The target is an HTH luxR-type domain-containing protein from Bacillota.

Target sequence: MSTYRPEKILDRLTPREIELLQKLVQSQSMKELAKELYISERTLYNHLTNIYSKLDASNLIEAYNKAMELGYINPVM

Starting nanobody, numbered sequentially along the chain: QVQLVQSGGGLVQAGGSLRLSCAASVRISDIFKIGWYRQAPGKQRELVADIIGGSASNYADSGKGRFTISRDNAKNTVYLQMNRLKPEDTAVYYCHAWSLLDGDFNAWGQGTQVTVSS

This is the structural model for those sequences.
Amino acid sequence: MSTYRPEKILDRLTPREIELLQKLVQSQSMKELAKELYISERTLYNHLTNIYSKLDASNLIEAYNKAMELGYINPVM
Amino acid sequence: QVQLVQSGGGLVQAGGSLRLSCAASVRISDIFKIGWYRQAPGKQRELVADIIGGSASNYADSGKGRFTISRDNAKNTVYLQMNRLKPEDTAVYYCHAWSLLDGDFNAWGQGTQVTVSS
């Protein structure tokens, strides 16, 4: 039932992945986000795939909320 | 496709209040970011406030403490309550949504004029 897996230790978000999530506050689209990060959209979606896996999330809404819950990013104000 | 229909706005005296409404064609909980931008003549469009991830409110400094963004999920509507309005709040206000329902989709409302007279 419970599985202890080291992925919480080995699968922490990288500084670049945290930066990506933080920049969502100012971005209006994936295209704009990729431009702000100076990467291609393909590279952006690869980062998102890794983020989703690390956070056990199925979409950007879930990933963003889990990242806030886990303390990777702060609530905006 | 997400469609946004705005209502509210108009002419109000300084110190007054207005509430802007933005009704979405889909559930607000399925929209990554939804909120308000404004554009005054000769200026760039700027963020006023939005809701991110369905729950977190984000406010620009210009309206912080005077403006409140809220949502009514049953009506698929987001509201911007603007209090203690100043002439510098005069602008066209646009509702904006970044939806993920059909991939990376952006929608803008039609815009509503807010005019604050001294």

All structures, and every gain or loss in binding, are computed rather than measured.

## Mutant 1

What happens when the binder's CDR1 takes S29G and I31Y together?

Result: The mutant badly underperforms the starting design in silico. Ser29 and Ile31 only graze target Ile61, yet with both replaced the model finds no reliable binding pose. Such faint contacts do not explain the loss, and neither substitution can be blamed individually.

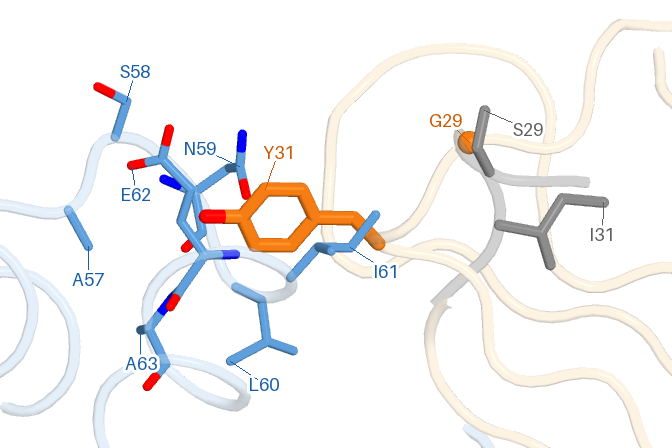
S29G and I31Y overlaid on the earlier pose near target Asn59, Leu60 and Ile61, with old side chains gray, new ones orange and target residues blue. In every panel, a dashed line is a polar contact in that particular model; the discussion ignores those that don't recur across predictions.

## Mutant 2

Does S57F, an aromatic ring in place of a small polar side chain in CDR2, help?

Result: It is more likely to bind, by the model, and becomes the current lead. Like the serine, Phe57 only brushes target Val76 and Met77. Nearby, binder Ser55 gains a hydrogen bond to target Asn65, so the benefit may be indirect, through how CDR2 sits.

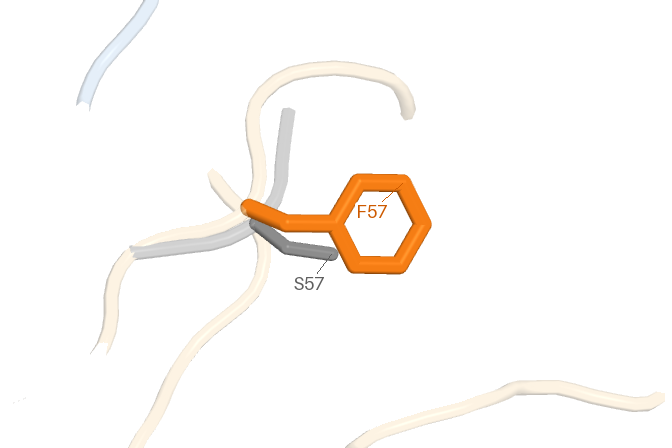
S57F, with no target residue near enough to draw.

## Mutant 3

How does the current lead respond to I31E and F32L in CDR1?

Result: This pair is far inferior by the score. Ile31 scarcely meets the target, but Phe32 rests against a hydrophobic patch of target Leu24, Leu60, Ile61 and Tyr64. The mutant has no dependable pose. Leucine may underfill the patch, or glutamate may bring a charge too close to it.

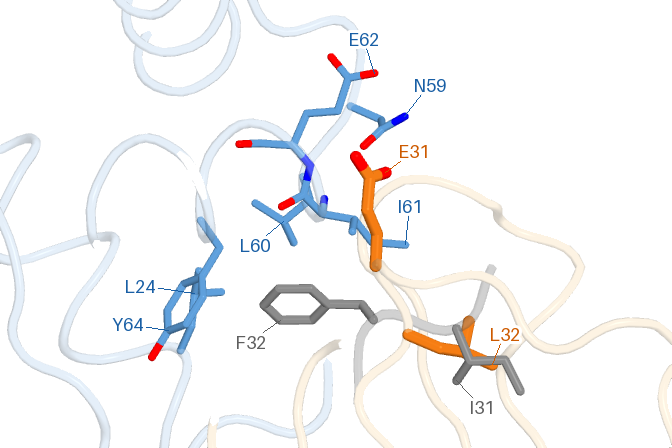
I31E and F32L overlaid on the earlier pose, beside target Leu24, Leu60, Ile61 and Tyr64.

## Mutant 4

What does the longer, positively charged side chain of N58R do in CDR2?

Result: The model rates it less likely to bind than the current lead. Asn58 lies against target Val76. Arg58 keeps that contact and reaches target Val25, touching it and hydrogen bonding to its backbone. However, binder Ala56 loses its contact with target Met68, so accommodating arginine may cost more than it returns.

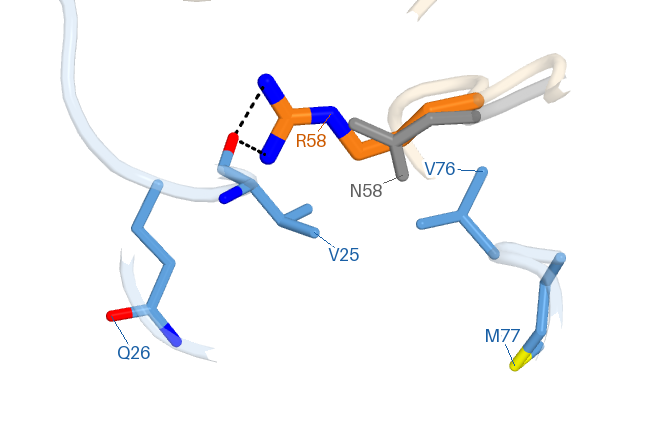
N58R with target Val25, Gln26, Val76 and Met77.

## Mutant 5

What if two glycines become asparagines, G53N in CDR2 and G103N in CDR3?

Result: In silico, the mutant underperforms by a wide margin. The backbone of Gly53 hydrogen bonds to target Asn65, while Gly103 has no lasting contact, and the mutant cannot be placed with confidence. Crowding at position 53 is plausible, though either loop might need glycine's backbone freedom.

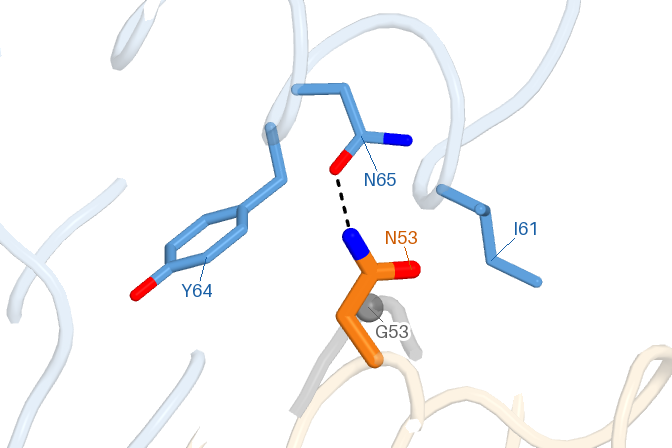
G53N with target Ile61, Tyr64 and Asn65.

## Mutant 6

How does L101F, from aliphatic to aromatic in CDR3, fare?

Result: By the score, it is inferior to the current lead. Neither Leu101 nor Phe101 holds a steady contact with the target, so the contacts leave the decline unexplained.

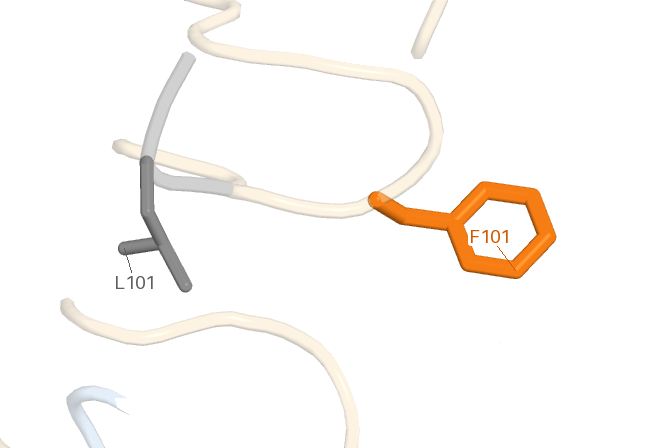
L101F with the old binder overlaid on the new pose and no target residue within drawing range.

## Mutant 7

Would a negative charge at the same position, L101D, change the picture?

Result: Binding is far less likely, by the model. Unlike leucine, Asp101 engages the target, hydrogen bonding to Tyr52 and the Leu60 backbone and lying against Asn59 and Leu60. Binder Lys33 also gains packing with target Val25.

However, hydrogen bonds disappear from binder Lys33 to the target Leu24 backbone and from binder Asp104 to the target Met30 backbone, and binder Ala56 leaves target Met68. The new contacts seem to come at the expense of more valuable ones.

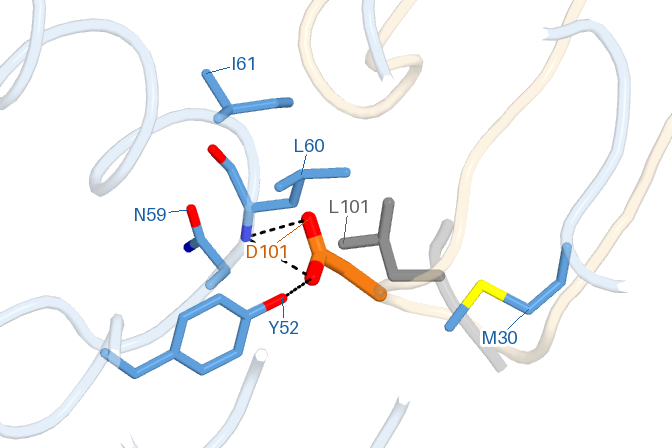
L101D with target Met30, Tyr52, Asn59 and Leu60.

## Mutant 8

What follows from pairing I31T in CDR1 with G53I in CDR2?

Result: The pair greatly underperforms the current lead in silico. Ile31 only skims target Ile61, whereas Gly53 bonds through its backbone to target Asn65. No convincing pose remains. A branched side chain could obstruct that close approach, but this mutant cannot separate the substitutions.

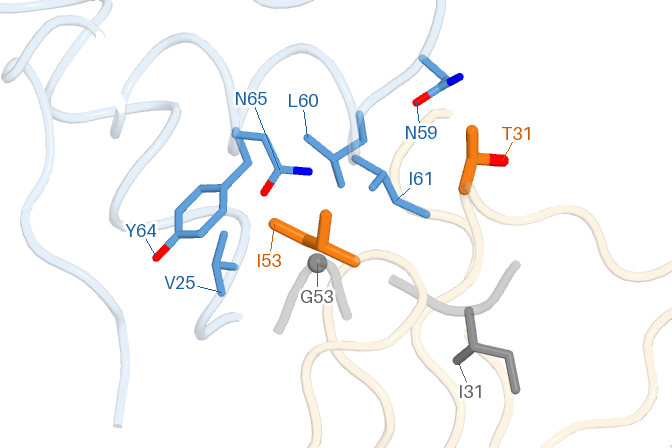
I31T and G53I with target Ile61, Tyr64 and Asn65.

## Mutant 9

What is the effect of D104G, which removes an acidic side chain from CDR3?

Result: It is much less likely to bind, by the model, and has no trustworthy pose. Asp104 nestles against target Ser29 and Met30 and hydrogen bonds to the Met30 backbone. It also sits near the like charge of target Glu41, but any relief from repulsion appears outweighed by lost contacts or a looser loop.

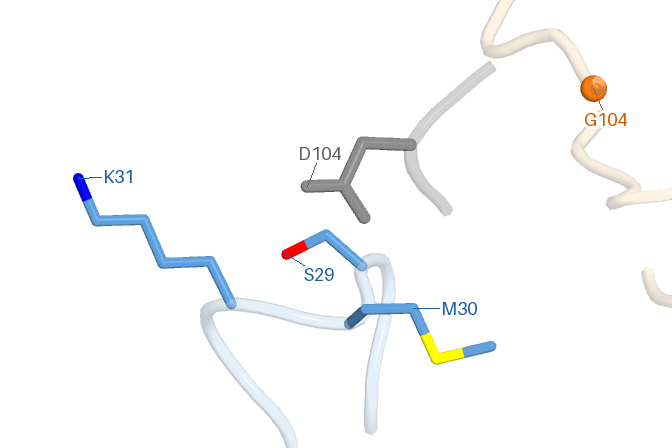
D104G overlaid on the earlier pose, near target Ser29, Met30 and Lys31.

## Mutant 10

How does G53I in CDR2 behave on its own?

Result: The single substitution is far inferior by the score. Where Gly53 hydrogen bonds to target Asn65, Ile53 leaves the binder without a credible pose. G53I is therefore enough to cause the loss without I31T, probably because isoleucine is too bulky here.

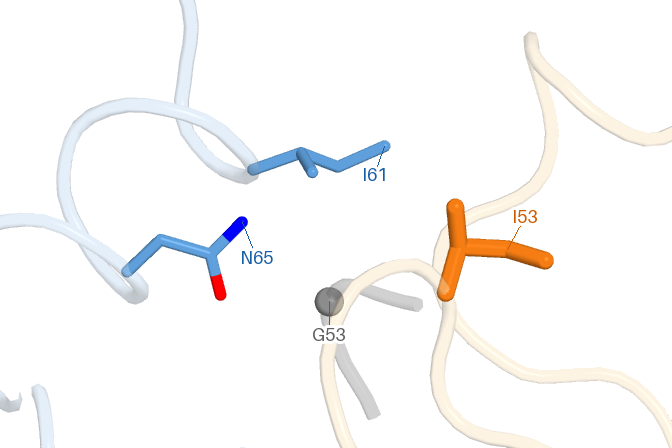
G53I with target Ile61 and Asn65.

## Mutant 11

Does the broad indole ring of L101W suit CDR3?

Result: The mutant underperforms in silico. Trp101 reaches target Asn59, whereas Leu101 has no stable partner, so the contacts offer no clear reason for the drop. As with aspartate here, an added contact does not guarantee better predicted binding.

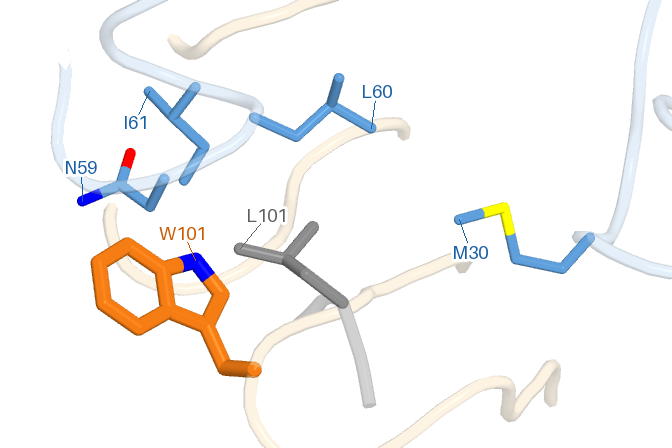
L101W with target Met30, Asn59, Leu60 and Ile61.

## Mutant 12

What comes of L100I, which moves a side-chain branch point in CDR3?

Result: It outperforms the current lead in silico and is carried forward with S57F. In the outgoing lead, Leu100 has no persistent contact, while Ile100 settles against target Asn59 and Ile61. Binder Trp98 gains target Leu60 and binder Asn106 gains target Ser29, although binder Ser55 loses its bond to target Asn65. The new shape may seat CDR3 more snugly.

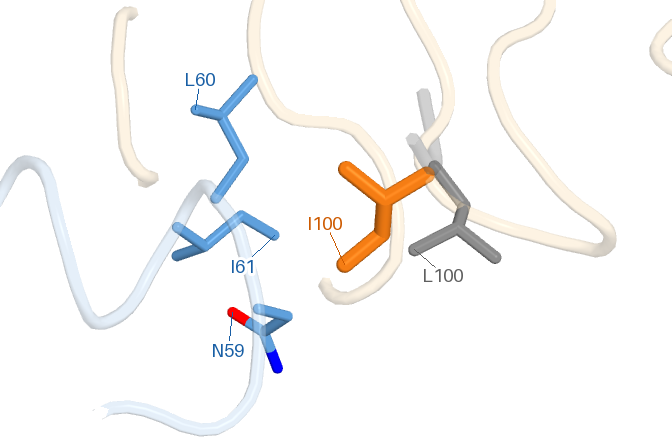
L100I with target Asn59, Leu60 and Ile61.

## Mutant 13

What happens when W98Y exchanges one aromatic residue for another in CDR3?

Result: The model finds binding far less likely and settles on no reliable pose. Trp98 spreads across target Leu24, Leu60 and the stretch from Ser27 to Met30. Tyrosine's smaller ring probably cannot cover that surface.

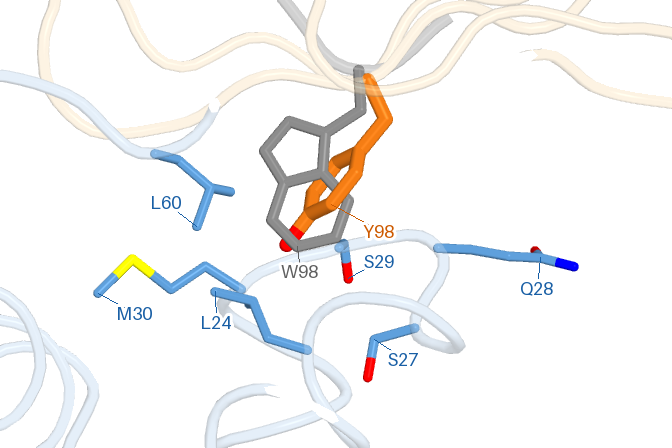
W98Y with target Leu24, Ser27 to Met30, and Leu60.

## Mutant 14

How does CDR2 take F57D, a carboxylate in place of the ring?

Result: By the score, the mutant is greatly inferior. Phe57 lightly touches target Val76 and Met77, and Asp57 grazes only Val76. Elsewhere, binder Trp98 loses target Leu60. These small changes hardly explain the drop, though a charge may be unwelcome beside nonpolar neighbors.

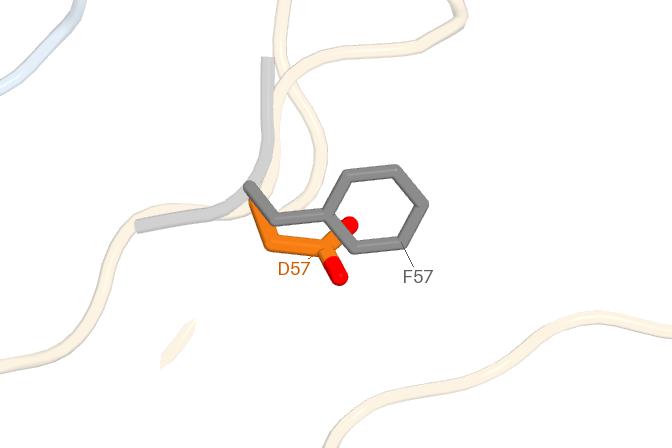
F57D, with no target residue close enough to show.

## Mutant 15

What do G53A in CDR2 and D104E in CDR3, each adding one carbon, do together?

Result: The mutant is superior by the score and becomes the current lead. Ala53 keeps the backbone bond to target Asn65 and adds packing against target Ile61 and Tyr64, suggesting that a methyl fits where isoleucine does not. In the outgoing lead, Asp104 only rests on target Met30. Glu104 also meets target Ser29 and hydrogen bonds to the Met30 backbone.

Binder Ser55 regains its bond to target Asn65, binder Ile100 moves from target Asn59 and Ile61 to Met30 and Leu60, and binder Trp98 gives up Leu60. Neither substitution is tested alone, so neither can claim the gain.

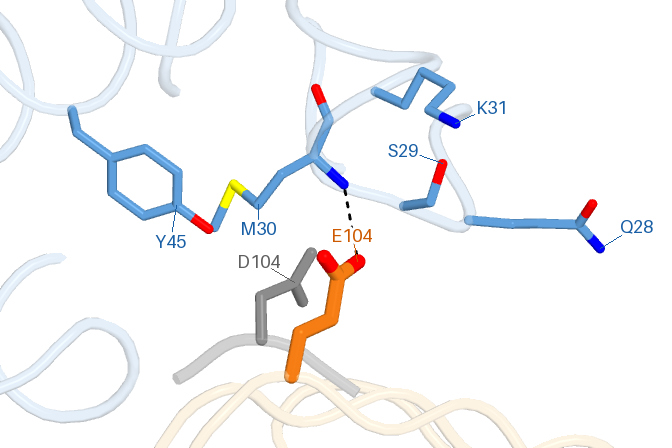
D104E with target Ser29, Met30, Lys31 and Tyr45.

## Mutant 16

What does W98R, a flexible cation in place of the indole, bring to CDR3?

Result: It underperforms heavily in silico. Trp98 covers target Leu24 and Ser27 to Met30, whereas Arg98 leans on Ser27 and hydrogen bonds to the backbones of target Leu24, Val25 and Ser27. The pose shifts, bringing binder Ile100 onto target Leu24 and binder Leu101 onto target Tyr45 and Leu48.

Binder Lys33 loses its bonds to target Leu24 and Ser27, and binder Tyr37 its bond to target Gln28. Arginine seems to compete with Lys33 while, like tyrosine, failing to replace the indole's broad face.

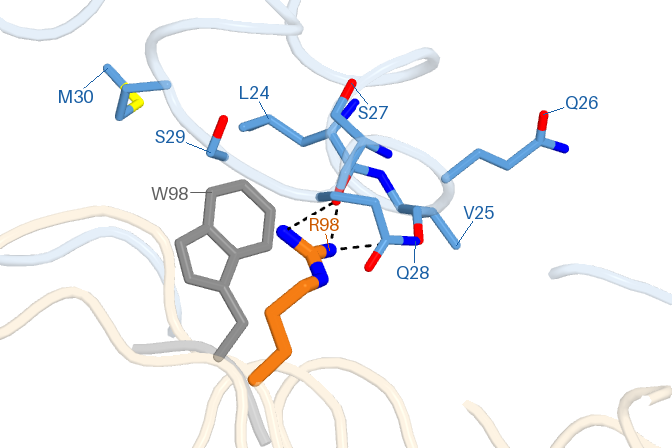
W98R with target residues Leu24 through Met30.

## The final design

The best design overall is mutant 15, which carries G53A, S57F, L100I and D104E. It far outperforms the starting design in silico, and its interface is predicted with confidence.

Final sequence: QVQLVQSGGGLVQAGGSLRLSCAASVRISDIFKIGWYRQAPGKQRELVADIIAGSAFNYADSGKGRFTISRDNAKNTVYLQMNRLKPEDTAVYYCHAWSILDGEFNAWGQGTQVTVSS

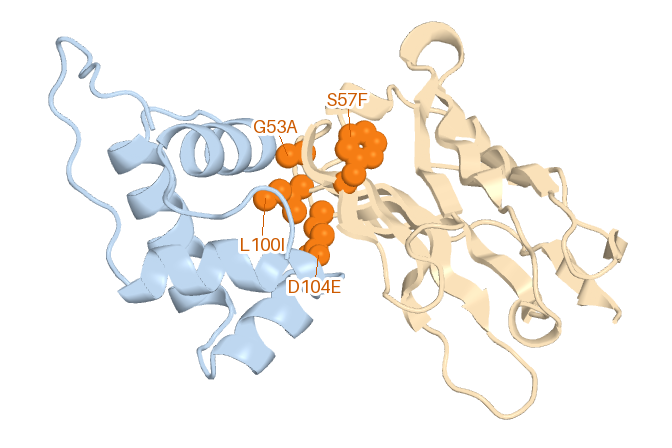
The final complex, with the target pale blue, the binder pale orange and side chains that differ from the start as orange spheres.

## What this target wants

The predictions favor broad aromatic faces at the center: binder Trp98 across target Leu24 and Ser27 to Met30, and probably binder Phe32 on the patch of target Leu24, Leu60, Ile61 and Tyr64. Around them, binder Lys33 bonds to the target backbone at Leu24, Val25 and Ser27, while binder Tyr37 and Asn106 bond to target Gln28, although these polar positions are never varied.

In CDR2, the model favors a tiny residue at position 53, close to target Asn65, with phenylalanine at 57 and asparagine over arginine at 58. In CDR3, it favors isoleucine at 100, an acidic side chain at 104 beside target Met30, and leucine at 101, which in the final design lies against target Asn59 and Ile61.

The predictions argue against bulk at binder position 53, aspartate at 57 or 101, aromatics at 101, glycine at 104, tyrosine or arginine at 98, and the paired CDR1 substitutions tried. New hydrogen bonds do not appear to pay when they displace established contacts.